# A nanobody on the helices of an XRE-family domain

The nanobody in this study covers a patch of helices and adjoining loops, where acidic and basic side chains lie beside hydrophobic ones. The patch belongs to the target, the XRE-family helix-turn-helix domain of a bacterial DNA-binding transcriptional regulator.

Target sequence: MINTNYEYYEDYEITRSDRWSIADRIRQSRESKNLTKTEMADLLDMTSDNYTRIESGRQLCTTTNLIKICRILGVSADYLLFAGTEDGFVAEVRMLFKGRDEKELKKGINILKAYFGTESERNE

Starting nanobody: QVQLQESGGGLVQAGGSLRLSCAASGSISGIISMGWYRQAPGKEREFVAGILKAGTARYADSVKGRFTISRDNAKNTVYLQMNSLKPEDTAVYYCAVEELSPGGAVSLFGGNVDYWGQGTQVTVSS

Here is the predicted structure of the unmutated complex.
């Protein structure tokens, strides 16, 4: 997972595991579109060797190449960088809150807080 | 916004050769692929061959080894060299161009063609 708040995470580094996960999501997305690595490299205006390093996790793509990859594959940066998915319980809660005004949302949140307490207070 | 000018069709005997050309003009900076589809009488339009900017090519199985696609980026022109032609190759051949749109995913020879040529008839006599 990439952290964009550099002042808060001054010692943060992208892990090898993060690079592999990003690369694997790129690979899966490319394969679902029936594109070869050579075709993908051509679309990105890079060599097949450079693309292979990105898709193997040896090299992290630049921001510009990430944008191009999202456009070519029809996926979001959130998906590629962070797996942009939520577990089924969170998704169910999101659906309960969908389409409600701010007053209703605040009431719903307060009910959940009253039942569970805040997650940070529980985990201290 | 993209205009396509095709040439090179005609009548040829089986075993013969033809070369199709398609020049793109207008707002061409967004073009990501150029290629050829064909439509025989009573059949659906089918992919024949396509080519990307650096020359990466894809061919339908039915034409591999007989057809060669190439591209001249300076002229924004794609060529289809058709050798060892068969009566089954008889069809109207359409130049096809795909652009990369801000909101869309690439289909890359998967049917989302942004611009079509008018078509050129290729007839292969037995």
């Amino acid at each position: 997972m990439i952290n964009t708040n550099y002042e808060y995470y001054e010692d943060y580094e992208i892990t090898r595991s993060d690079r592999w996960s990003i690369a694997d999501r790129i690979r899966q997305s490319r394969e679902s579109k029936n594109l070869t690595k050579t075709e993908m490299a051509d679309l990105l205006d890079m060599t097949s060797d450079n693309y292979t390093r990105i898709e193997s996790g040896r090299q992290l793509c630049t921001t510009t190449n990430l944008i191009k990859i999202c456009r070519i594959l029809g996926v979001s940066a959130d998906y590629l960088l962070f797996a942009g998915t939520e577990d089924g319980f969170v998704a169910e809660v999101r659906m309960l809150f969908k389409g409600r005004d701010e007053k209703e949302l605040k009431k719903g949140i307060n009910i959940l807080k009253a039942y569970f307490g805040t997650e940070s207070e529980r985990n201290e | 916004q993209v205009q396509l000018q095709e040439s090179g069709g005609g009548l040829v005997q089986a075993g013969g050769s033809l070369r199709l050309s398609c020049a793109a003009s207008g707002s061409i900076s967004g073009i990501i692929s150029m290629g050829w589809y064909r439509q025989a009488p009573g059949k659906e339009r089918e992919f024949v061959a396509g080519i990307l900017k650096a020359g990466t090519a894809r061919y339908a199985d039915s034409v591999k080894g007989r057809f060669t696609i190439s591209r001249d980026n300076a002229k924004n022109t794609v060529y289809l060299q058709m050798n060892s032609l068969k009566p089954e190759d008889t069809a109207v051949y359409y130049c096809a161009v795909e652009e990369l749109s801000p909101g869309g995913a690439v289909s890359l020879f998967g049917g989302n063609v942004d611009y079509w040529g008018q078509g050129t008839q290729v007839t292969v006599s037995s």

Every structure and binding effect here is computed, so each is a plausible estimate and none is a measurement. Residues are numbered sequentially along each chain, without an antibody numbering scheme. Each mutant is made from and compared with the template, meaning the best design so far.

## CDR2 and the target helix that carries Glu39

What does L52R do to the starting design? The binder's Leu52, in CDR2, rests against the target's Glu39, Asp42 and Leu43. The mutant is predicted to bind far worse, and no reliable arrangement of the complex emerges. Arginine might seem a good partner for the acidic residues, but the site probably needs a compact hydrophobic group against Leu43 and the carbon portions of its neighbors.

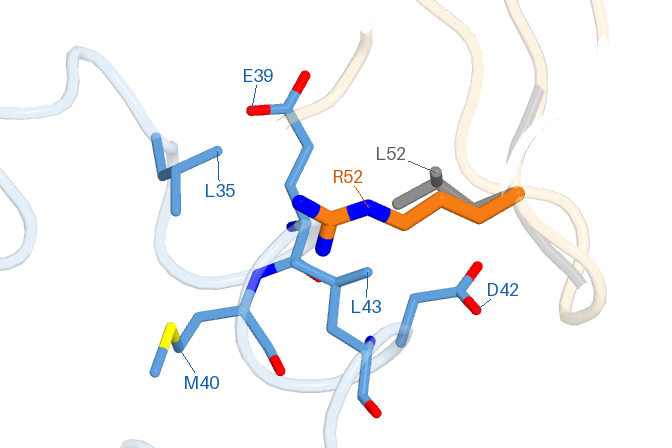
The L52R swap, overlaid on the template's pose near target Glu39, Asp42 and Leu43, with the old side chain gray, the new one orange and target residues blue. Dashes in these pictures mark polar contacts in a single prediction; the text follows the consensus of the predictions, so the two can differ.

## CDR3 beside Leu35 and Lys33

How does an aromatic ring fare with L108F? In CDR3, the binder's Leu108 touches the target's Leu35, Glu39 and Leu43. This swap is predicted to strengthen binding, and the mutant becomes the template. Phe108 keeps only the contact with Glu39, while the binder's Val106 now reaches Leu43. The flat ring may cover the stem of Glu39 well and let the loop settle differently.

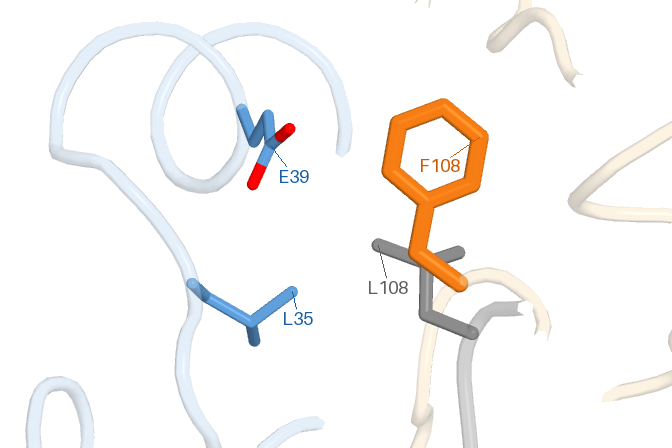
L108F beside target Leu35 and Glu39, with the old binder overlaid on the new pose.

What about the neighboring swap S107N? The binder's Ser107 has no consistent contact with the target. Predicted binding is essentially unchanged, so the template stays. Asn107 just brushes the target's Lys33, apparently too lightly to matter.

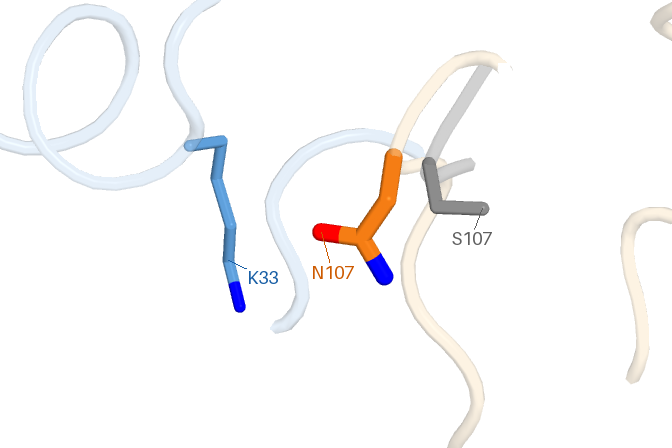
S107N and target Lys33.

## CDR2 at Asn34 and Glu39

What happens when R58N puts a short amide in CDR2? The binder's Arg58 forms a salt bridge with the target's Glu39 and a hydrogen bond to the backbone of Asn34. The mutant is a much poorer predicted binder, with no dependable placement on the target. Asparagine can donate hydrogen bonds, but it has no charge and is probably too short to link these partners.

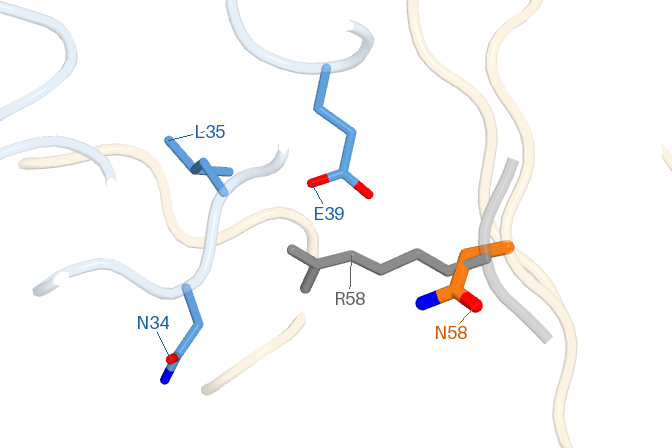
R58N near target Asn34, Leu35 and Glu39.

How does a larger polar residue do, in R58Y? This swap replaces the same link from Arg58 to the target's Asn34 and Glu39. It is predicted to impair binding severely, and the position of the nanobody becomes uncertain. Tyrosine offers length and a hydroxyl group, but its rigid, neutral ring cannot make a salt bridge, which may explain the loss.

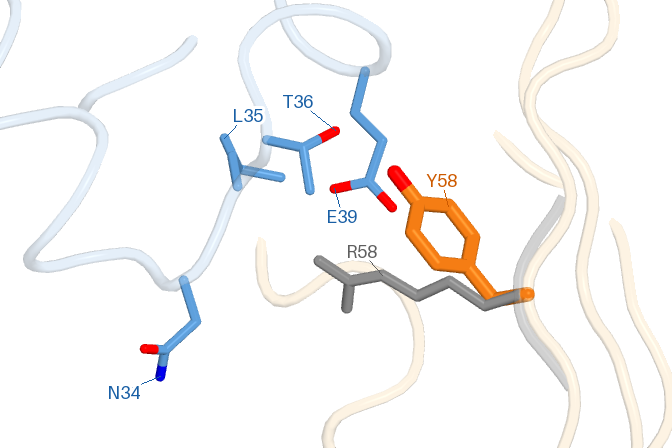
R58Y overlaid on the template's pose, with target Asn34, Leu35, Thr36 and Glu39.

And what does a hydrophobic residue bring, in R58L? Leucine takes the place of the arginine that pairs with the target's Glu39 and bonds to Asn34. The swap is expected to hurt greatly, and again no trustworthy complex results. Leucine can imitate the stem of arginine, which suggests that the charged tip is the missing part.

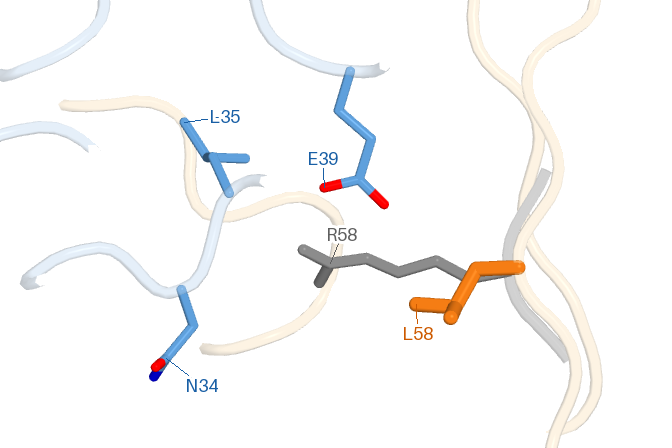
R58L with target Asn34, Leu35 and Glu39.

## The two loops near Asp42 and Leu73

What follows when K53H and A105M come together? The binder's Lys53, in CDR2, makes a backbone hydrogen bond with the target's Asp42, and Ala105, in CDR3, sits against the target's Leu73. This mutant is predicted to bind worse. His53 keeps the backbone bond, but the binder's Ala54 loses its packing against Asp42, and Met105 lies against Lys33 instead of Leu73. Either disturbance could be responsible.

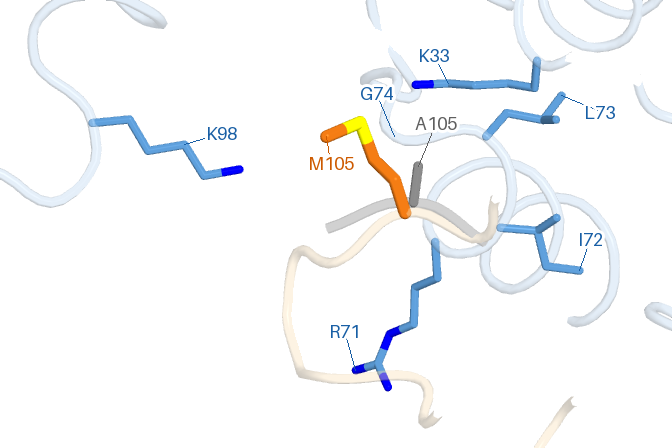
A105M among target Lys33, Arg71, Ile72, Leu73, Gly74 and Lys98.

What does A105Y do on its own? It puts a large ring where the binder's Ala105 meets the target's Leu73. The swap is predicted to weaken binding. Tyr105 touches Lys33 as well as Leu73, so the contacts alone do not explain the loss. One possibility is that the ring hinders the loop from seating well.

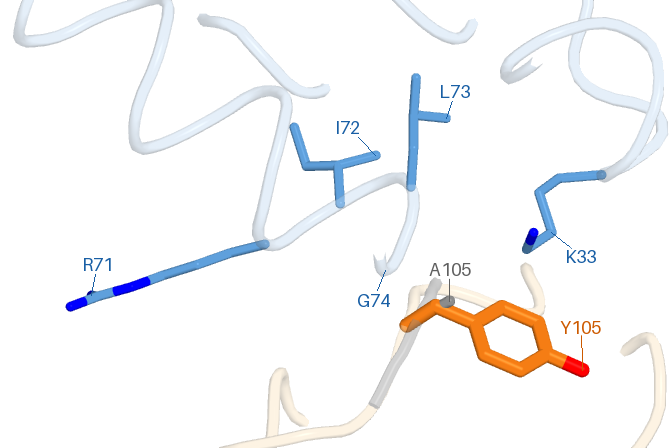
A105Y with target Lys33 and the stretch from Arg71 to Gly74.

Does the side chain matter in K53Y? The binder's Lys53 engages the target's Asp42 through its backbone, which tyrosine could do as well. The mutant proves a poorer predicted binder. The backbone bond survives, but Ala54 no longer rests against Asp42, just as in the mutant containing His53. A ring here may nudge the CDR2 turn, and losing a positive charge near an acidic surface could also count.

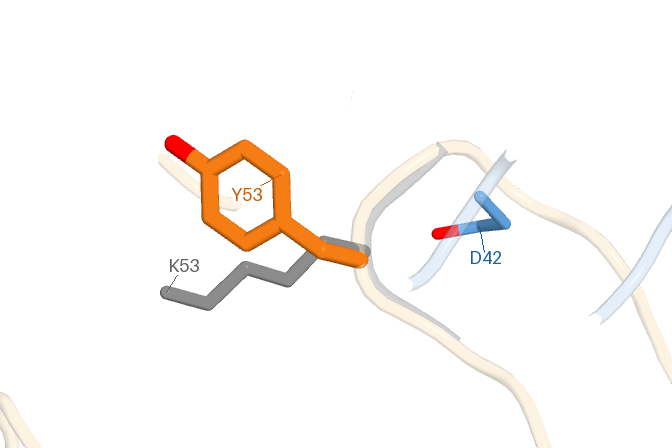
K53Y and target Asp42.

How do L52V and A105P work as a pair? The binder's Leu52 lies against the target's Glu39, Asp42 and Leu43, and Ala105 against Leu73. Together the swaps are predicted to impair binding greatly, leaving no well-defined complex. Valine may fall short of the helix, and proline may force an awkward bend on CDR3, but their effects cannot be separated.

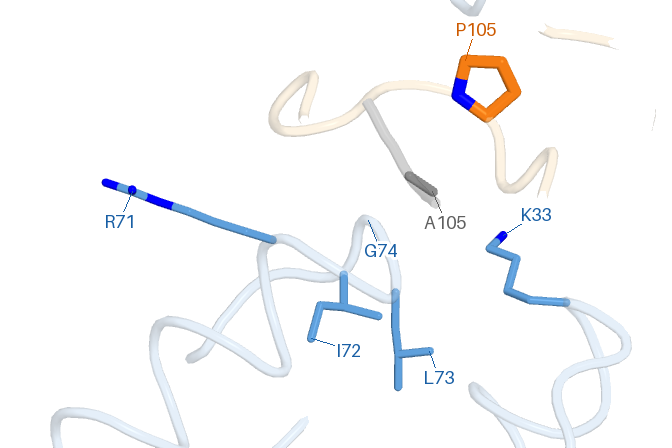
A105P overlaid on the template's pose, near target Lys33 and Arg71 to Gly74.

## The surface around Leu43 and Ile72

What is the effect of V106R? The binder's Val106 nestles against the target's Leu43 and Ile72, and its backbone forms a hydrogen bond with that of Ile72. The mutant is predicted to bind worse. The nanobody shifts on the target, and Arg106 merely grazes Lys33, without any of valine's contacts. A long, charged side chain probably cannot occupy this hydrophobic spot, and the backbone bond is lost as it moves away.

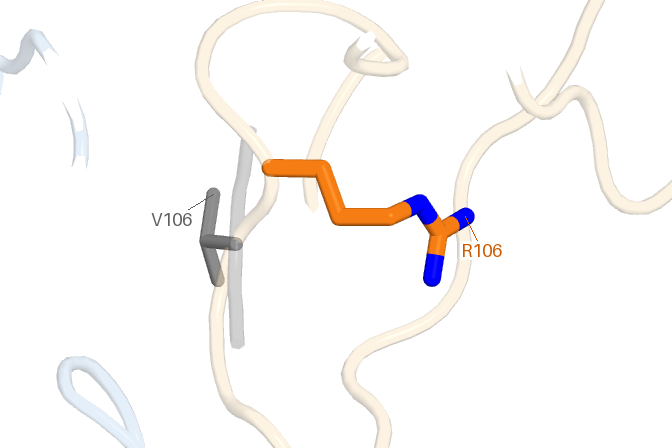
V106R, with the old binder overlaid on the new pose and no target residue near enough to draw.

What if L52E and F108H make the interface more polar? The binder's Leu52 touches the target's Glu39, Asp42 and Leu43, and Phe108 also leans on Glu39. The pair is expected to hurt badly, and the nanobody finds no convincing position. Glutamate could repel the acidic residues, while histidine offers less hydrophobic surface than phenylalanine. Either or both may be to blame.

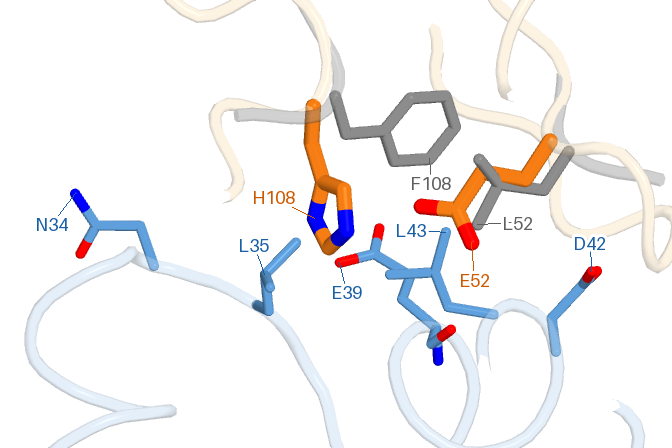
L52E and F108H overlaid on the template's pose, with target Asn34, Leu35, Glu39, Asp42 and Leu43.

## The edges of the patch, at Lys33 and Asp45

How does a modest increase in size fare, with A105V? The binder's Ala105 contacts the target's Leu73 through a single methyl group. Valine is predicted to weaken binding. It rests against Lys33 and gives up Leu73, as methionine did. Added hydrophobic bulk seems to suit this part of CDR3 poorly.

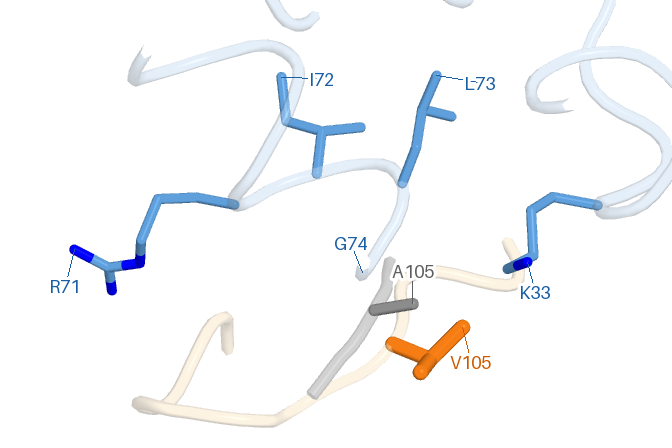
A105V near target Lys33 and Arg71 to Gly74.

What comes of combining A54H with S107N? The binder's Ala54 lies against the target's Asp42 and makes a backbone hydrogen bond with it, while Ser107 has no lasting contact. The mutant is a better predicted binder and becomes the template, carrying both swaps forward. His54 keeps the interactions with Asp42 and adds a hydrogen bond to Asp45, in the adjoining target loop. Asn107 still has no regular partner. Since S107N alone made no difference on the same template, histidine's reach to Asp45 is the likely source of the gain.

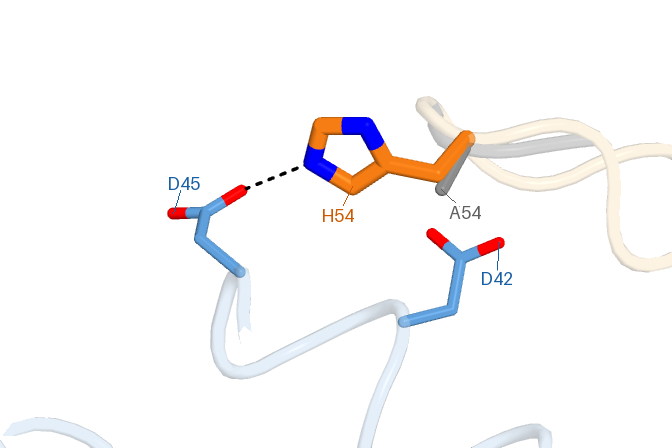
A54H with target Asp42 and Asp45, the old binder overlaid on the new pose.

## Along the surface from Lys33 to Leu43

How does this template respond to R58V? The binder's Arg58 lies along the target's Glu39, forms a salt bridge with it and bonds to the backbone of Asn34. The mutant is predicted to bind much worse, and its placement is unreliable. Like asparagine, tyrosine and leucine, valine lacks the long, positively charged side chain that this position appears to need.

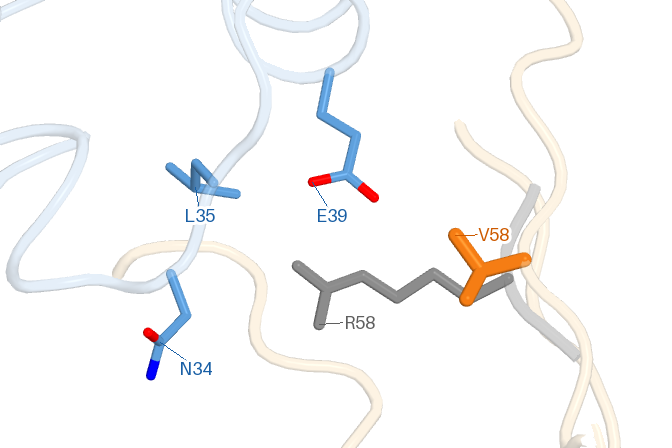
R58V beside target Asn34, Leu35 and Glu39.

What do the polar swaps A105N and N112H achieve in CDR3? In this template the binder's Ala105 only skims the target's Lys33 and the stretch from Arg71 to Gly74, and Asn112 has no consistent contact. Predicted binding stays about level, and neither swap is kept. Asn105 forms a hydrogen bond with Lys33, and its backbone bonds to that of Arg71, while His112 finds no steady partner. The new bonds may only repay the cost of displacing water, or the two swaps may offset each other.

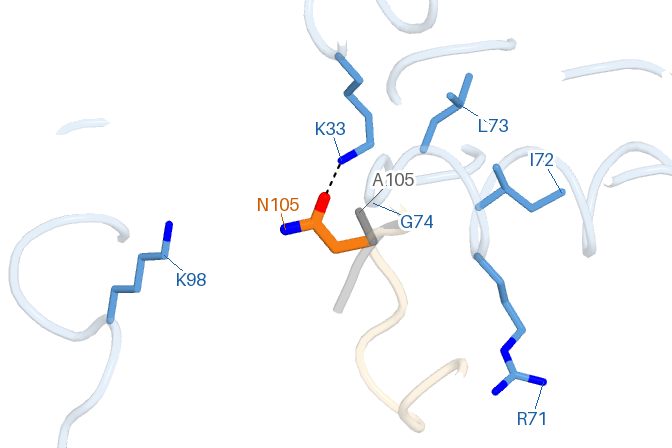
A105N with target Lys33, Arg71 to Gly74, and Lys98.

What happens when A105G removes the side chain altogether? The binder's Ala105 is only in glancing contact with the target's Lys33 and Arg71 to Gly74. The swap is predicted to improve binding, and this mutant becomes the template. Gly105 skims the same residues, but the binder's Asn107 now forms a hydrogen bond with Lys33. Glycine's backbone freedom probably lets the loop bring that previously idle asparagine into play.

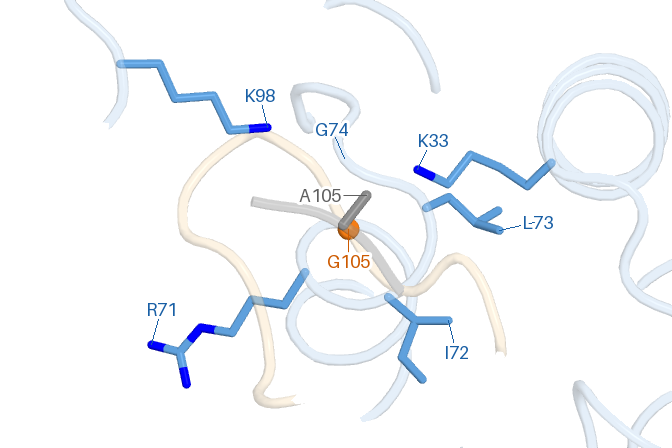
A105G with target Lys33, Arg71 to Gly74, and Lys98.

What does the conservative swap L52M do? It exchanges one hydrophobic residue for another where the binder's Leu52 meets the target's Glu39, Asp42 and Leu43. The mutant is a far poorer predicted binder, so the template stays. Met52 touches the same residues, and the contacts therefore do not account for the drop. Leucine's branched shape may fit more snugly than a flexible, unbranched chain.

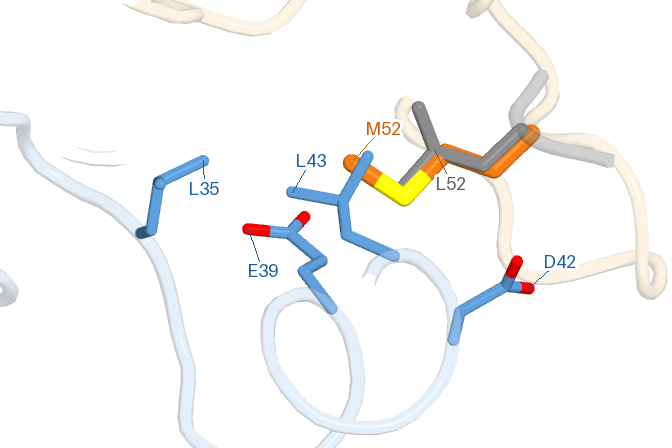
L52M with target Leu35, Glu39, Asp42 and Leu43.

## The whole interface

The best design carries A54H, A105G, S107N and L108F. It is predicted to bind far better than the starting nanobody, and its interface is modelled with confidence.

Final nanobody: QVQLQESGGGLVQAGGSLRLSCAASGSISGIISMGWYRQAPGKEREFVAGILKHGTARYADSVKGRFTISRDNAKNTVYLQMNSLKPEDTAVYYCAVEELSPGGGVNFFGGNVDYWGQGTQVTVSS

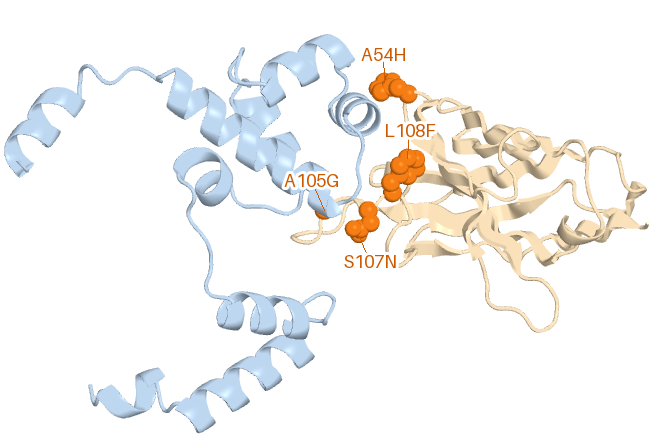
The final complex, with the target pale blue, the binder pale orange and the side chains that differ from the start as orange spheres.

## What this target wants from a binder

The predictions favor a CDR2 that grips the target's acidic helix. The binder's Arg58 pairs with Glu39 and bonds to the backbone of Asn34, and every neutral replacement tried is expected to hurt greatly. Leu52 covers Glu39, Asp42 and Leu43, where even methionine is a poor substitute. The backbones of His54, Gly55 and Thr56 bond to Asp42, Thr56 adds a side-chain bond, and His54 extends the grip to Asp45. At position 53, lysine is preferred to a ring.

In CDR3, the predictions favor a compact hydrophobic Val106 against the target's Leu43 and Ile72, with its backbone bonded to Ile72, and an aromatic Phe108 against Glu39. The binder's Leu100 rests against Arg71, though no swap tests it. Glycine does best at position 105, in a loop where Asn107 and the backbone of Gly104 both bond to the target's Lys33.

The changes to avoid, by these predictions, are replacing the binder's Leu52 or Arg58, putting a long charged residue at 106, and adding hydrophobic or aromatic bulk at 105.